Refining a nanobody against a winged helix-turn-helix regulator

The target is a winged helix-turn-helix transcriptional regulator from Cylindrospermopsis: MPTSLHTTSYLMAQTFHALSDPIRIAVIELLRHRELCVCDLCNALGISQSKLSFHLKILKQTSLVVNRQEGRWIYYSLNLGQFQILEQYLQDIRVNSPVLPLTSFCE

The starting nanobody, numbered sequentially along its chain, is: DVQLQASGGGSVQAGGSLRLSCVASQNTSRFIVEGWYRQVPGSQRERVALIIAGELDYAGSVEGRFTISRDNAKNSIYLQMNNLKPEDSAVYYCRAVSYRIYWGQGTQVTVSS

Structure prediction before any mutation:
């Protein structure tokens, strides 16, 4: 998987959309400490399994989280490689955005 | 280690109001989920009101009557309970979540008809 600005604008927008939700931010913050199963996440967040499932699907579809099955348990963890891609995108904006002379795109 | 101290419970008549407080021993800005649960003897603790990464979440049975709020300067959250009903009688526990789950000791709310 590309690790720099080779990610398309569409994929970048989808990934930022996945982050723009309080419940999904809370999931990410909980997973910063250790992998957690669905039951643990539901208990920590105080939400139903069906509501959590909706959010986990979005996070998984954008590769922000990964899961693994161990017996009857499904464990989720952060995909730090995907977070590195986001970090590099933001860093490039911060570091490599020159202030050029004014021009008009209005005409 | 974080300690949560709940207070503000008491006895009121139906239709009355109470304000619960929960003070944390450390800065609350590190909690991703915080709020209130309640428990009637012989039942599981049930969600009342939560702040989930800044978003307010209420159980249907209390929506419109209860309001959760946070005062970061005092490391505190509050539960304003209006129009209380006998079925709101319970021990109220504050709860906070970061890398682990923290519980307060609880405060009794008794609503008489």
């Amino acid at each position: 998987m590309p690790t720099s600005l080779h990610t398309t604008s569409y994929l970048m927008a989808q990934t930022f959309h996945a982050l723009s939700d309080p419940i999904r931010i809370a999931v990410i913050e909980l997973l910063r400490h250790r992998e957690l199963c669905v039951c643990d996440l539901c208990n920590a967040l105080g939400i139903s399994q069906s509501k959590l499932s909706f959010h986990l699907k979005i996070l998984k579809q954008t590769s922000l989280v990964v899961n693994r099955q161990e017996g009857r348990w499904i464990y989720y963890s952060l995909n730090l490689g995907q977070f590195q891609i986001l970090e590099q995108y933001l860093q490039d904006i911060r570091v490599n955005s020159p202030v050029l002379p004014l021009t008009s795109f209005c005409e | 280690d974080v300690q949560l101290q709940a207070s503000g419970g008491g006895s009121v008549q139906a239709g009355g109001s109470l304000r619960l407080s929960c003070v944390a021993s450390q800065n609350t800005s590190r909690f991703i989920v915080e709020g209130w649960y309640r428990q009637v003897p012989g039942s599981q603790r049930e969600r009342v009101a939560l702040i989930i990464a800044g978003e307010l979440d209420y159980a249907g049975s209390v929506e419109g009557r209860f309001t959760i709020s946070r005062d970061n300067a005092k490391n505190s959250i509050y539960l304003q309970m209006n129009n209380l009903k006998p079925e709101d009688s319970a021990v109220y526990y504050c709860r906070a979540v970061s890398y682990r789950i923290y519980w307060g000791q609880g405060t009794q709310v008794t609503v008489s008809s």

Every structure here is a prediction, and every verdict on binding is computed from those structures rather than measured.

We begin with A53W/V97K. The binder's Ala53, in CDR2, rests against target Pro22, while Val97, in CDR3, grazes target Leu30 and Ala44. The variant ranks far worse than the starting design, which remains the incumbent. It has no reliable placement on the target. Tryptophan may be too bulky, or lysine may put charge in a nonpolar spot, but we cannot separate the two.

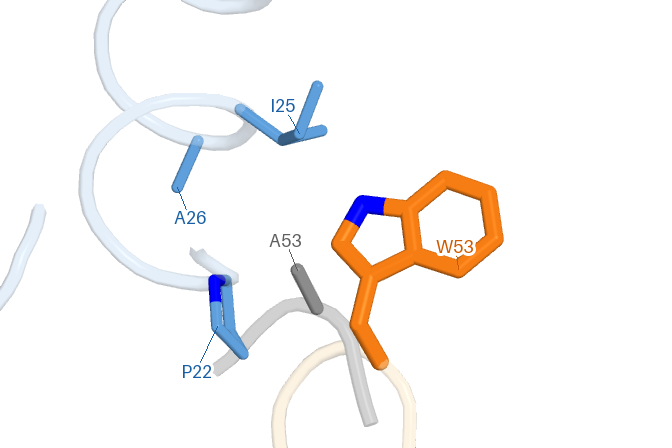
A53W laid onto the earlier pose near target Pro22, Ile25 and Ala26, with the old side chain gray, the new one orange and target residues blue. These views use one predicted model apiece and draw its polar contacts as dashes; a bond that most other predictions lack is treated as absent in the text.

Round two is R100D, at a CDR3 arginine with no consistent target contact. The modelled interface improves, and we keep the substitution. Asp100 lightly touches target Arg34, so swapping a positive charge for a negative one probably suits that neighbor.

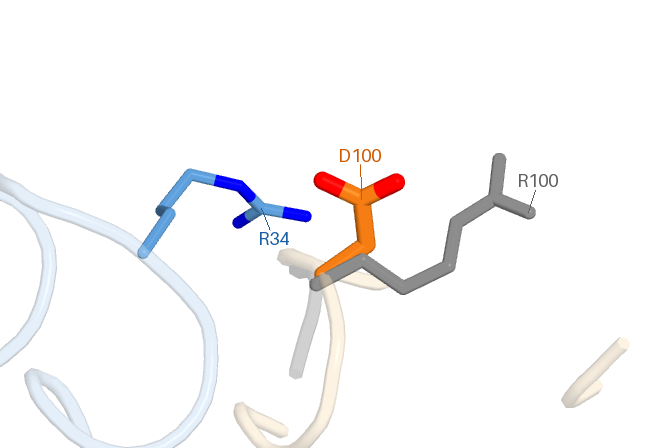
R100D with target Arg34.

Next comes R95Q/I101F, both in CDR3. Arg95 lies against target Ala44 and hydrogen-bonds to the backbone of that residue and Asn43, both of which Ile101 brushes. Predicted affinity is far lower, and the incumbent stays. No dependable binding pose emerges. Glutamine may be too short to replace arginine's hydrogen bonds, though the larger phenylalanine could also interfere.

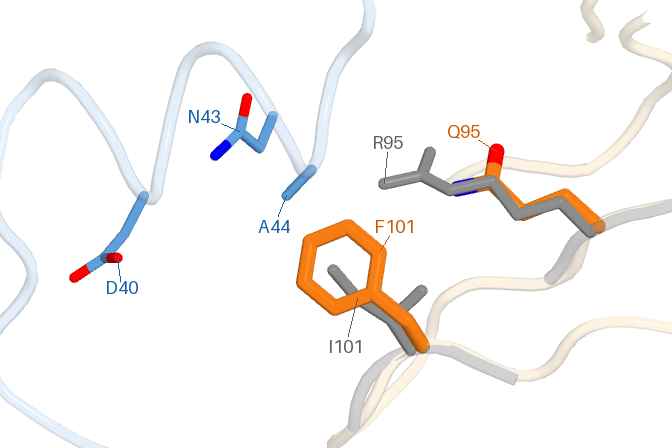
R95Q/I101F with target Asp40, Asn43 and Ala44.

Round four tries L50M/S98I. Leu50, in CDR2, sits against target Gly46, and Ser98, in CDR3, makes a backbone hydrogen bond with target His33. This pair underperforms in silico and is dropped. Met50 only skims target Leu45, and Ile98 skims Leu30 and His33. Asp100 gains a salt bridge with target Arg34, but that seemingly cannot offset the lost packing and hydrogen bond.

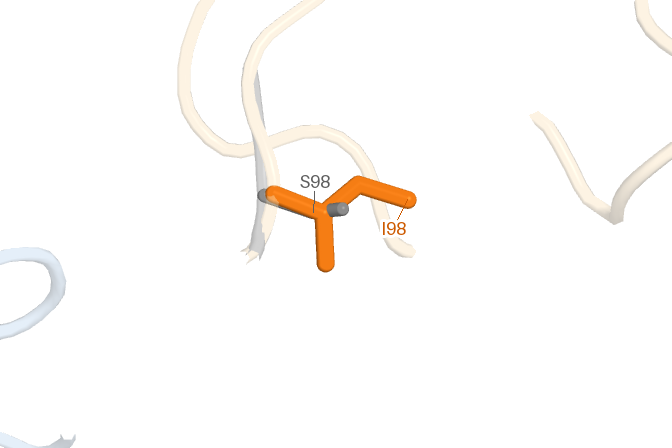
S98I, with no target residue close enough to draw.

With T28V/R30S we turn to two CDR1 residues that have no lasting contact with the target. The ranking is about the same, so we retain the incumbent. Neither new residue engages the target, which probably explains the indifference.

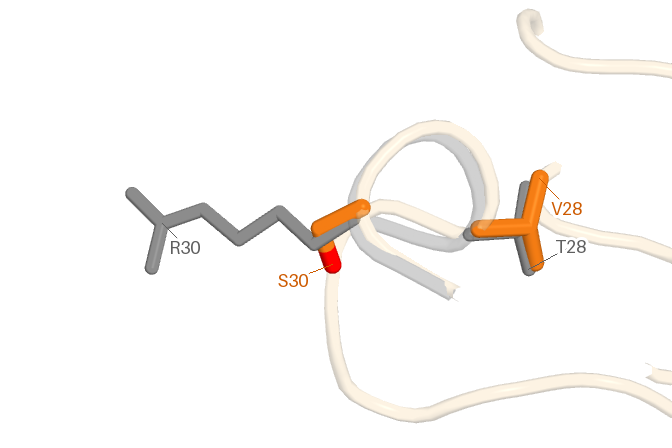
T28V/R30S, with no target residue near enough to show.

Round six is Y99R. Tyr99, in CDR3, leans on target His33 and forms a backbone hydrogen bond with target Arg34. The variant ranks better and becomes the incumbent. Arg99 preserves both contacts, and Asp100 now forms a salt bridge with Arg34. Arginine's long side chain can apparently stand in for the ring, and it may help position the neighboring aspartate.

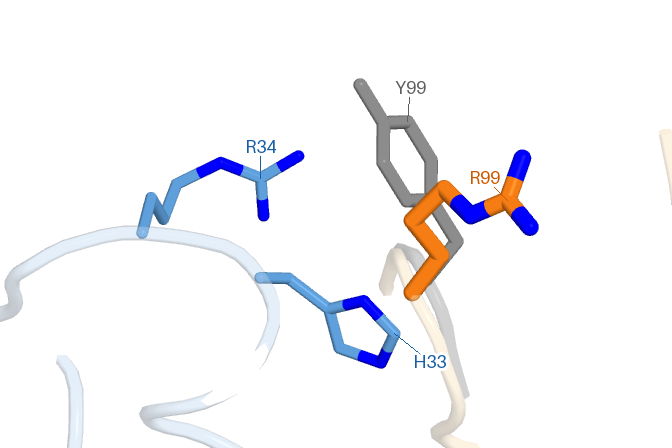
Y99R with target His33 and Arg34.

Now consider L50F/R95Y, which replaces the leucine against target Gly46 and the arginine bonded to the backbone of target Asn43 and Ala44. The modelled interface deteriorates sharply, and we discard the pair. The binder cannot be placed with confidence. Lost hydrogen bonds, crowding by the rings, or both could be responsible.

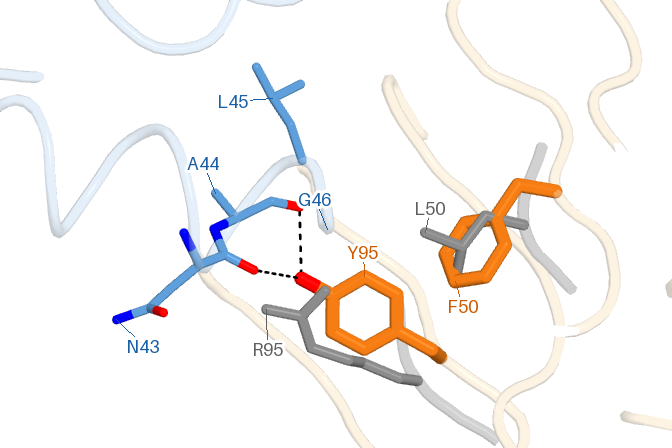
L50F/R95Y with target Asn43, Ala44, Leu45 and Gly46.

In round eight we test I52V/S98N. Ile52, in CDR2, nestles against target Ile23, while Ser98 now only brushes target Leu30 and His33. The result ranks worse, leaving the incumbent in place. Asn98 keeps those light contacts, and framework Arg47 gains a hydrogen bond to the backbone of target Gly46. Val52, however, merely grazes target Pro22, Ile23, Ala26 and Leu45. The shorter side chain may fill this nonpolar patch less well, though asparagine could share the blame.

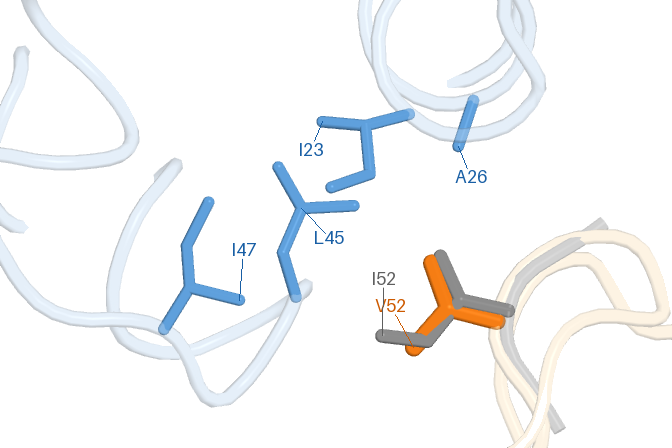
I52V with target Ile23, Ala26, Leu45 and Ile47.

Round nine makes the single substitution T28I, at a threonine with no regular target partner. Predicted affinity is essentially unchanged, and the incumbent stands. Like valine before it, isoleucine finds no stable contact here.

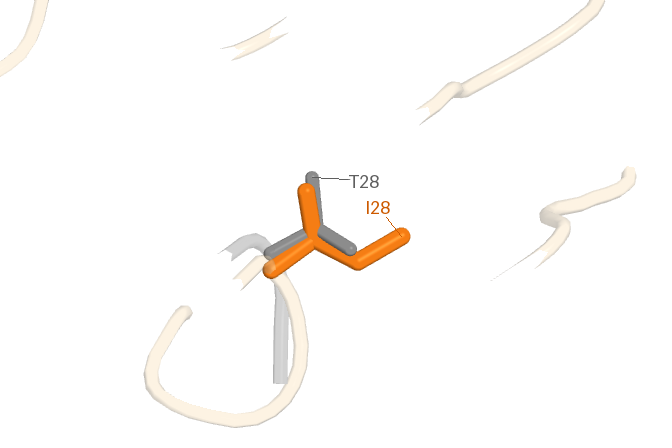
T28I, with no target residue within drawing range.

Then comes R95S/S98L, changing the arginine that bonds to target Asn43 and Ala44 and the serine near target Leu30 and His33. It underperforms in silico and is set aside. Ser95 loses hold of the target, Leu98 makes only the same faint contacts, and the binder's Ile101 settles against Ala44. The missing hydrogen bonds are a plausible cause, although we have never changed Arg95 alone.

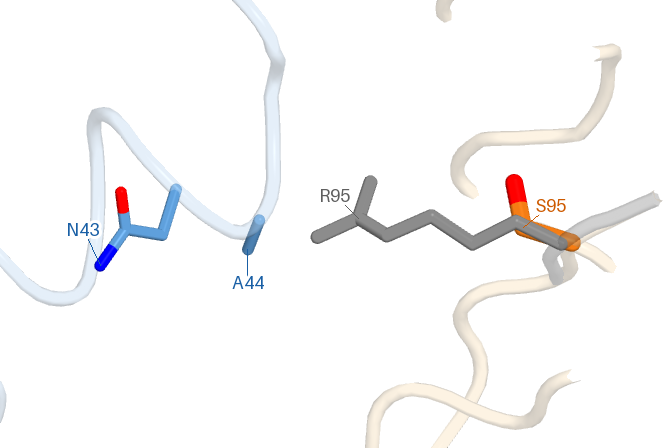
R95S with target Asn43 and Ala44.

Round eleven pairs L50F/D100F. Leu50 contacts target Gly46, and Asp100 holds the salt bridge to target Arg34. This design ranks far worse, so neither substitution survives. It yields no trustworthy pose. Phenylalanine cannot form a salt bridge, but L50F also featured in an earlier large drop, so either change could account for this one.

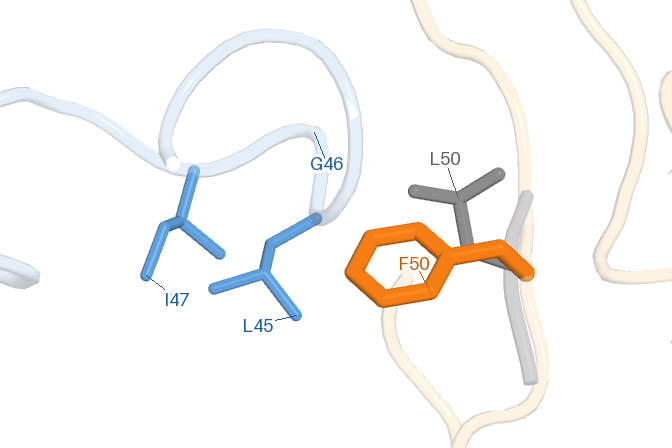
L50F laid onto the earlier pose, with target Leu45, Gly46 and Ile47.

For round twelve we have E34L/E55L. The binder's Glu34, in CDR1, has no persistent target contact, while Glu55, in CDR2, lies against target Pro22. The variant outperforms the incumbent in silico, and both substitutions carry forward. Leu34 still has no partner, but Leu55 covers target Ile23 as well as Pro22. Leucine plausibly suits that nonpolar surface better than a charged glutamate, though we cannot divide the credit between the two changes.

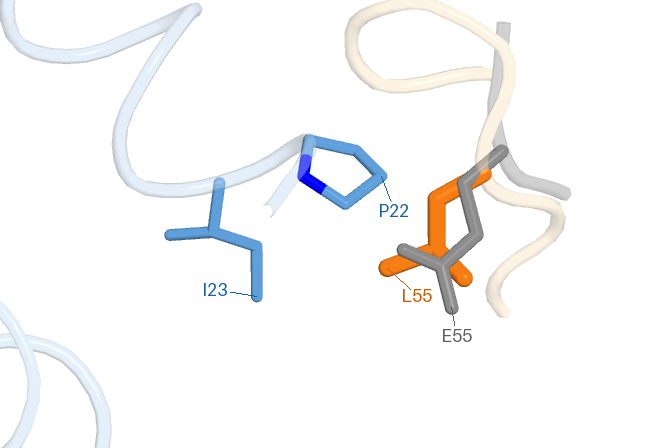
E55L with target Pro22 and Ile23.

Round thirteen tests S98F alone, at the serine that lightly touches target Leu30 and His33. Predicted affinity is lower, and we keep serine. Phe98 presses against His33, and the binder's Arg99 no longer sits close to the like charge of target Arg34. Both sound helpful, so the contacts do not explain the outcome.

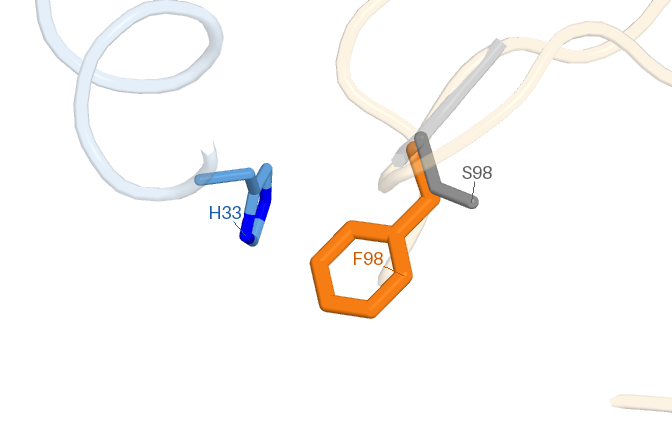
S98F with target His33.

Next is T28I/A53M, combining the unengaged Thr28 with the alanine on target Pro22. The modelled interface improves, giving us a new incumbent with both substitutions. Ile28 remains out of contact, whereas Met53 spreads across target Pro22, Ile25 and Ala26. Since T28I alone made no real difference, methionine probably supplies the gain. Its flexible chain may follow this helix in a way that a rigid tryptophan could not.

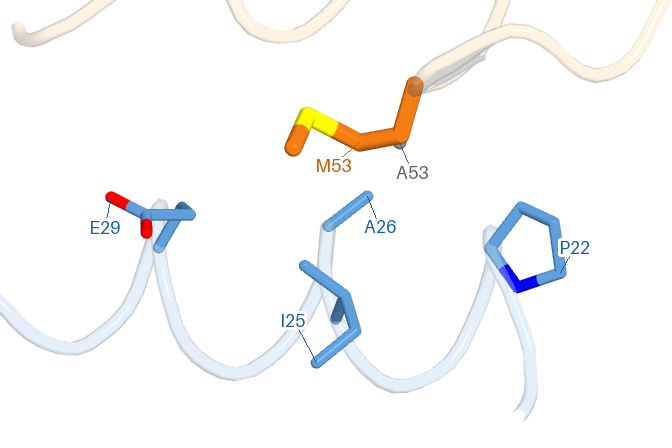
A53M with target Pro22, Ile25, Ala26 and Glu29.

Round fifteen brings L50H/M53V, replacing the leucine on target Gly46 and the methionine on target Pro22, Ile25 and Ala26. The pair ranks worse and is not adopted. His50 trades the Gly46 contact for a hydrogen bond to the backbone of target Leu45, and Val53 keeps Pro22 and Ala26 but loses Ile25. Reduced nonpolar packing at either site may outweigh the new bond.

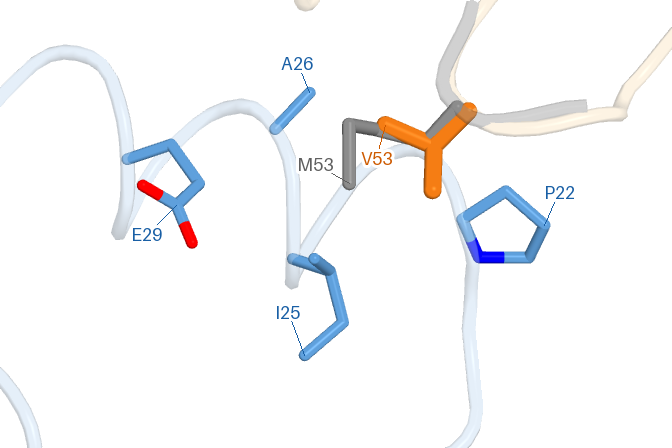
M53V with target Pro22, Ile25, Ala26 and Glu29.

Round sixteen is I32G. Ile32, in CDR1, fits against target Ala26, Glu29 and Leu30. Predicted affinity falls steeply, and the incumbent holds. No credible pose remains. Glycine removes the side chain and may loosen the loop, suggesting that this isoleucine anchors the interface.

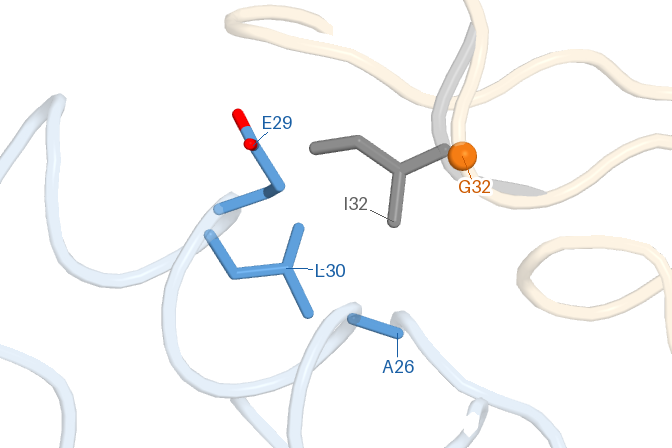
I32G laid onto the earlier pose, with target Ala26, Glu29 and Leu30.

The best design overall is the one from round fourteen, carrying T28I/E34L/A53M/E55L/Y99R/R100D. It ranks far better than the start, and its interface is predicted with confidence.

Its sequence is: DVQLQASGGGSVQAGGSLRLSCVASQNISRFIVLGWYRQVPGSQRERVALIIMGLLDYAGSVEGRFTISRDNAKNSIYLQMNNLKPEDSAVYYCRAVSRDIYWGQGTQVTVSS

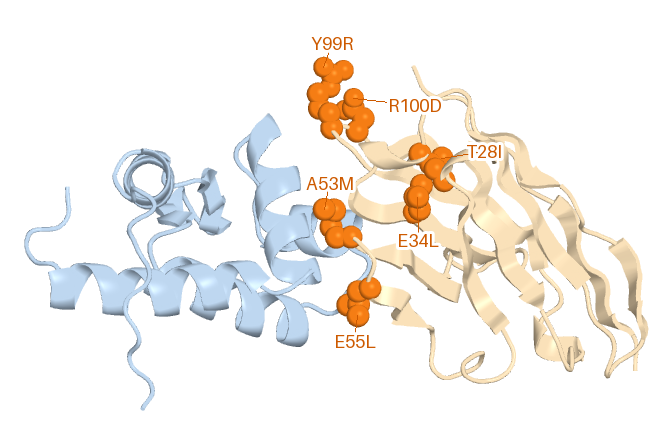
The whole final complex, with the target pale blue, the binder pale orange and side chains that differ from the start as orange spheres.

So what does this target want? Along its helix from Pro22 to Leu30, the predictions favor nonpolar binder side chains with enough reach: isoleucine at 32 and 52, methionine at 53 and leucine at 55. At target Leu45 and Gly46, the favored design uses Val33 and Leu50, with Arg47 bonding to the Gly46 backbone. Arg95 supplies hydrogen bonds to the backbone of target Asn43 and Ala44. At target His33 and Arg34, the predictions favor arginine at binder position 99 beside a negatively charged aspartate at 100, with a small serine at 98.

They disfavor stripping the side chain from Ile32 or placing phenylalanine at 98. Every variant that replaces Leu50 or Arg95 also ranks worse, though always with a second substitution present. The changes tried at binder positions 28 and 30 appear to offer little, so the computed advantage seems to lie in covering the target's nonpolar helix and complementing its Arg34 while preserving the backbone hydrogen bonds.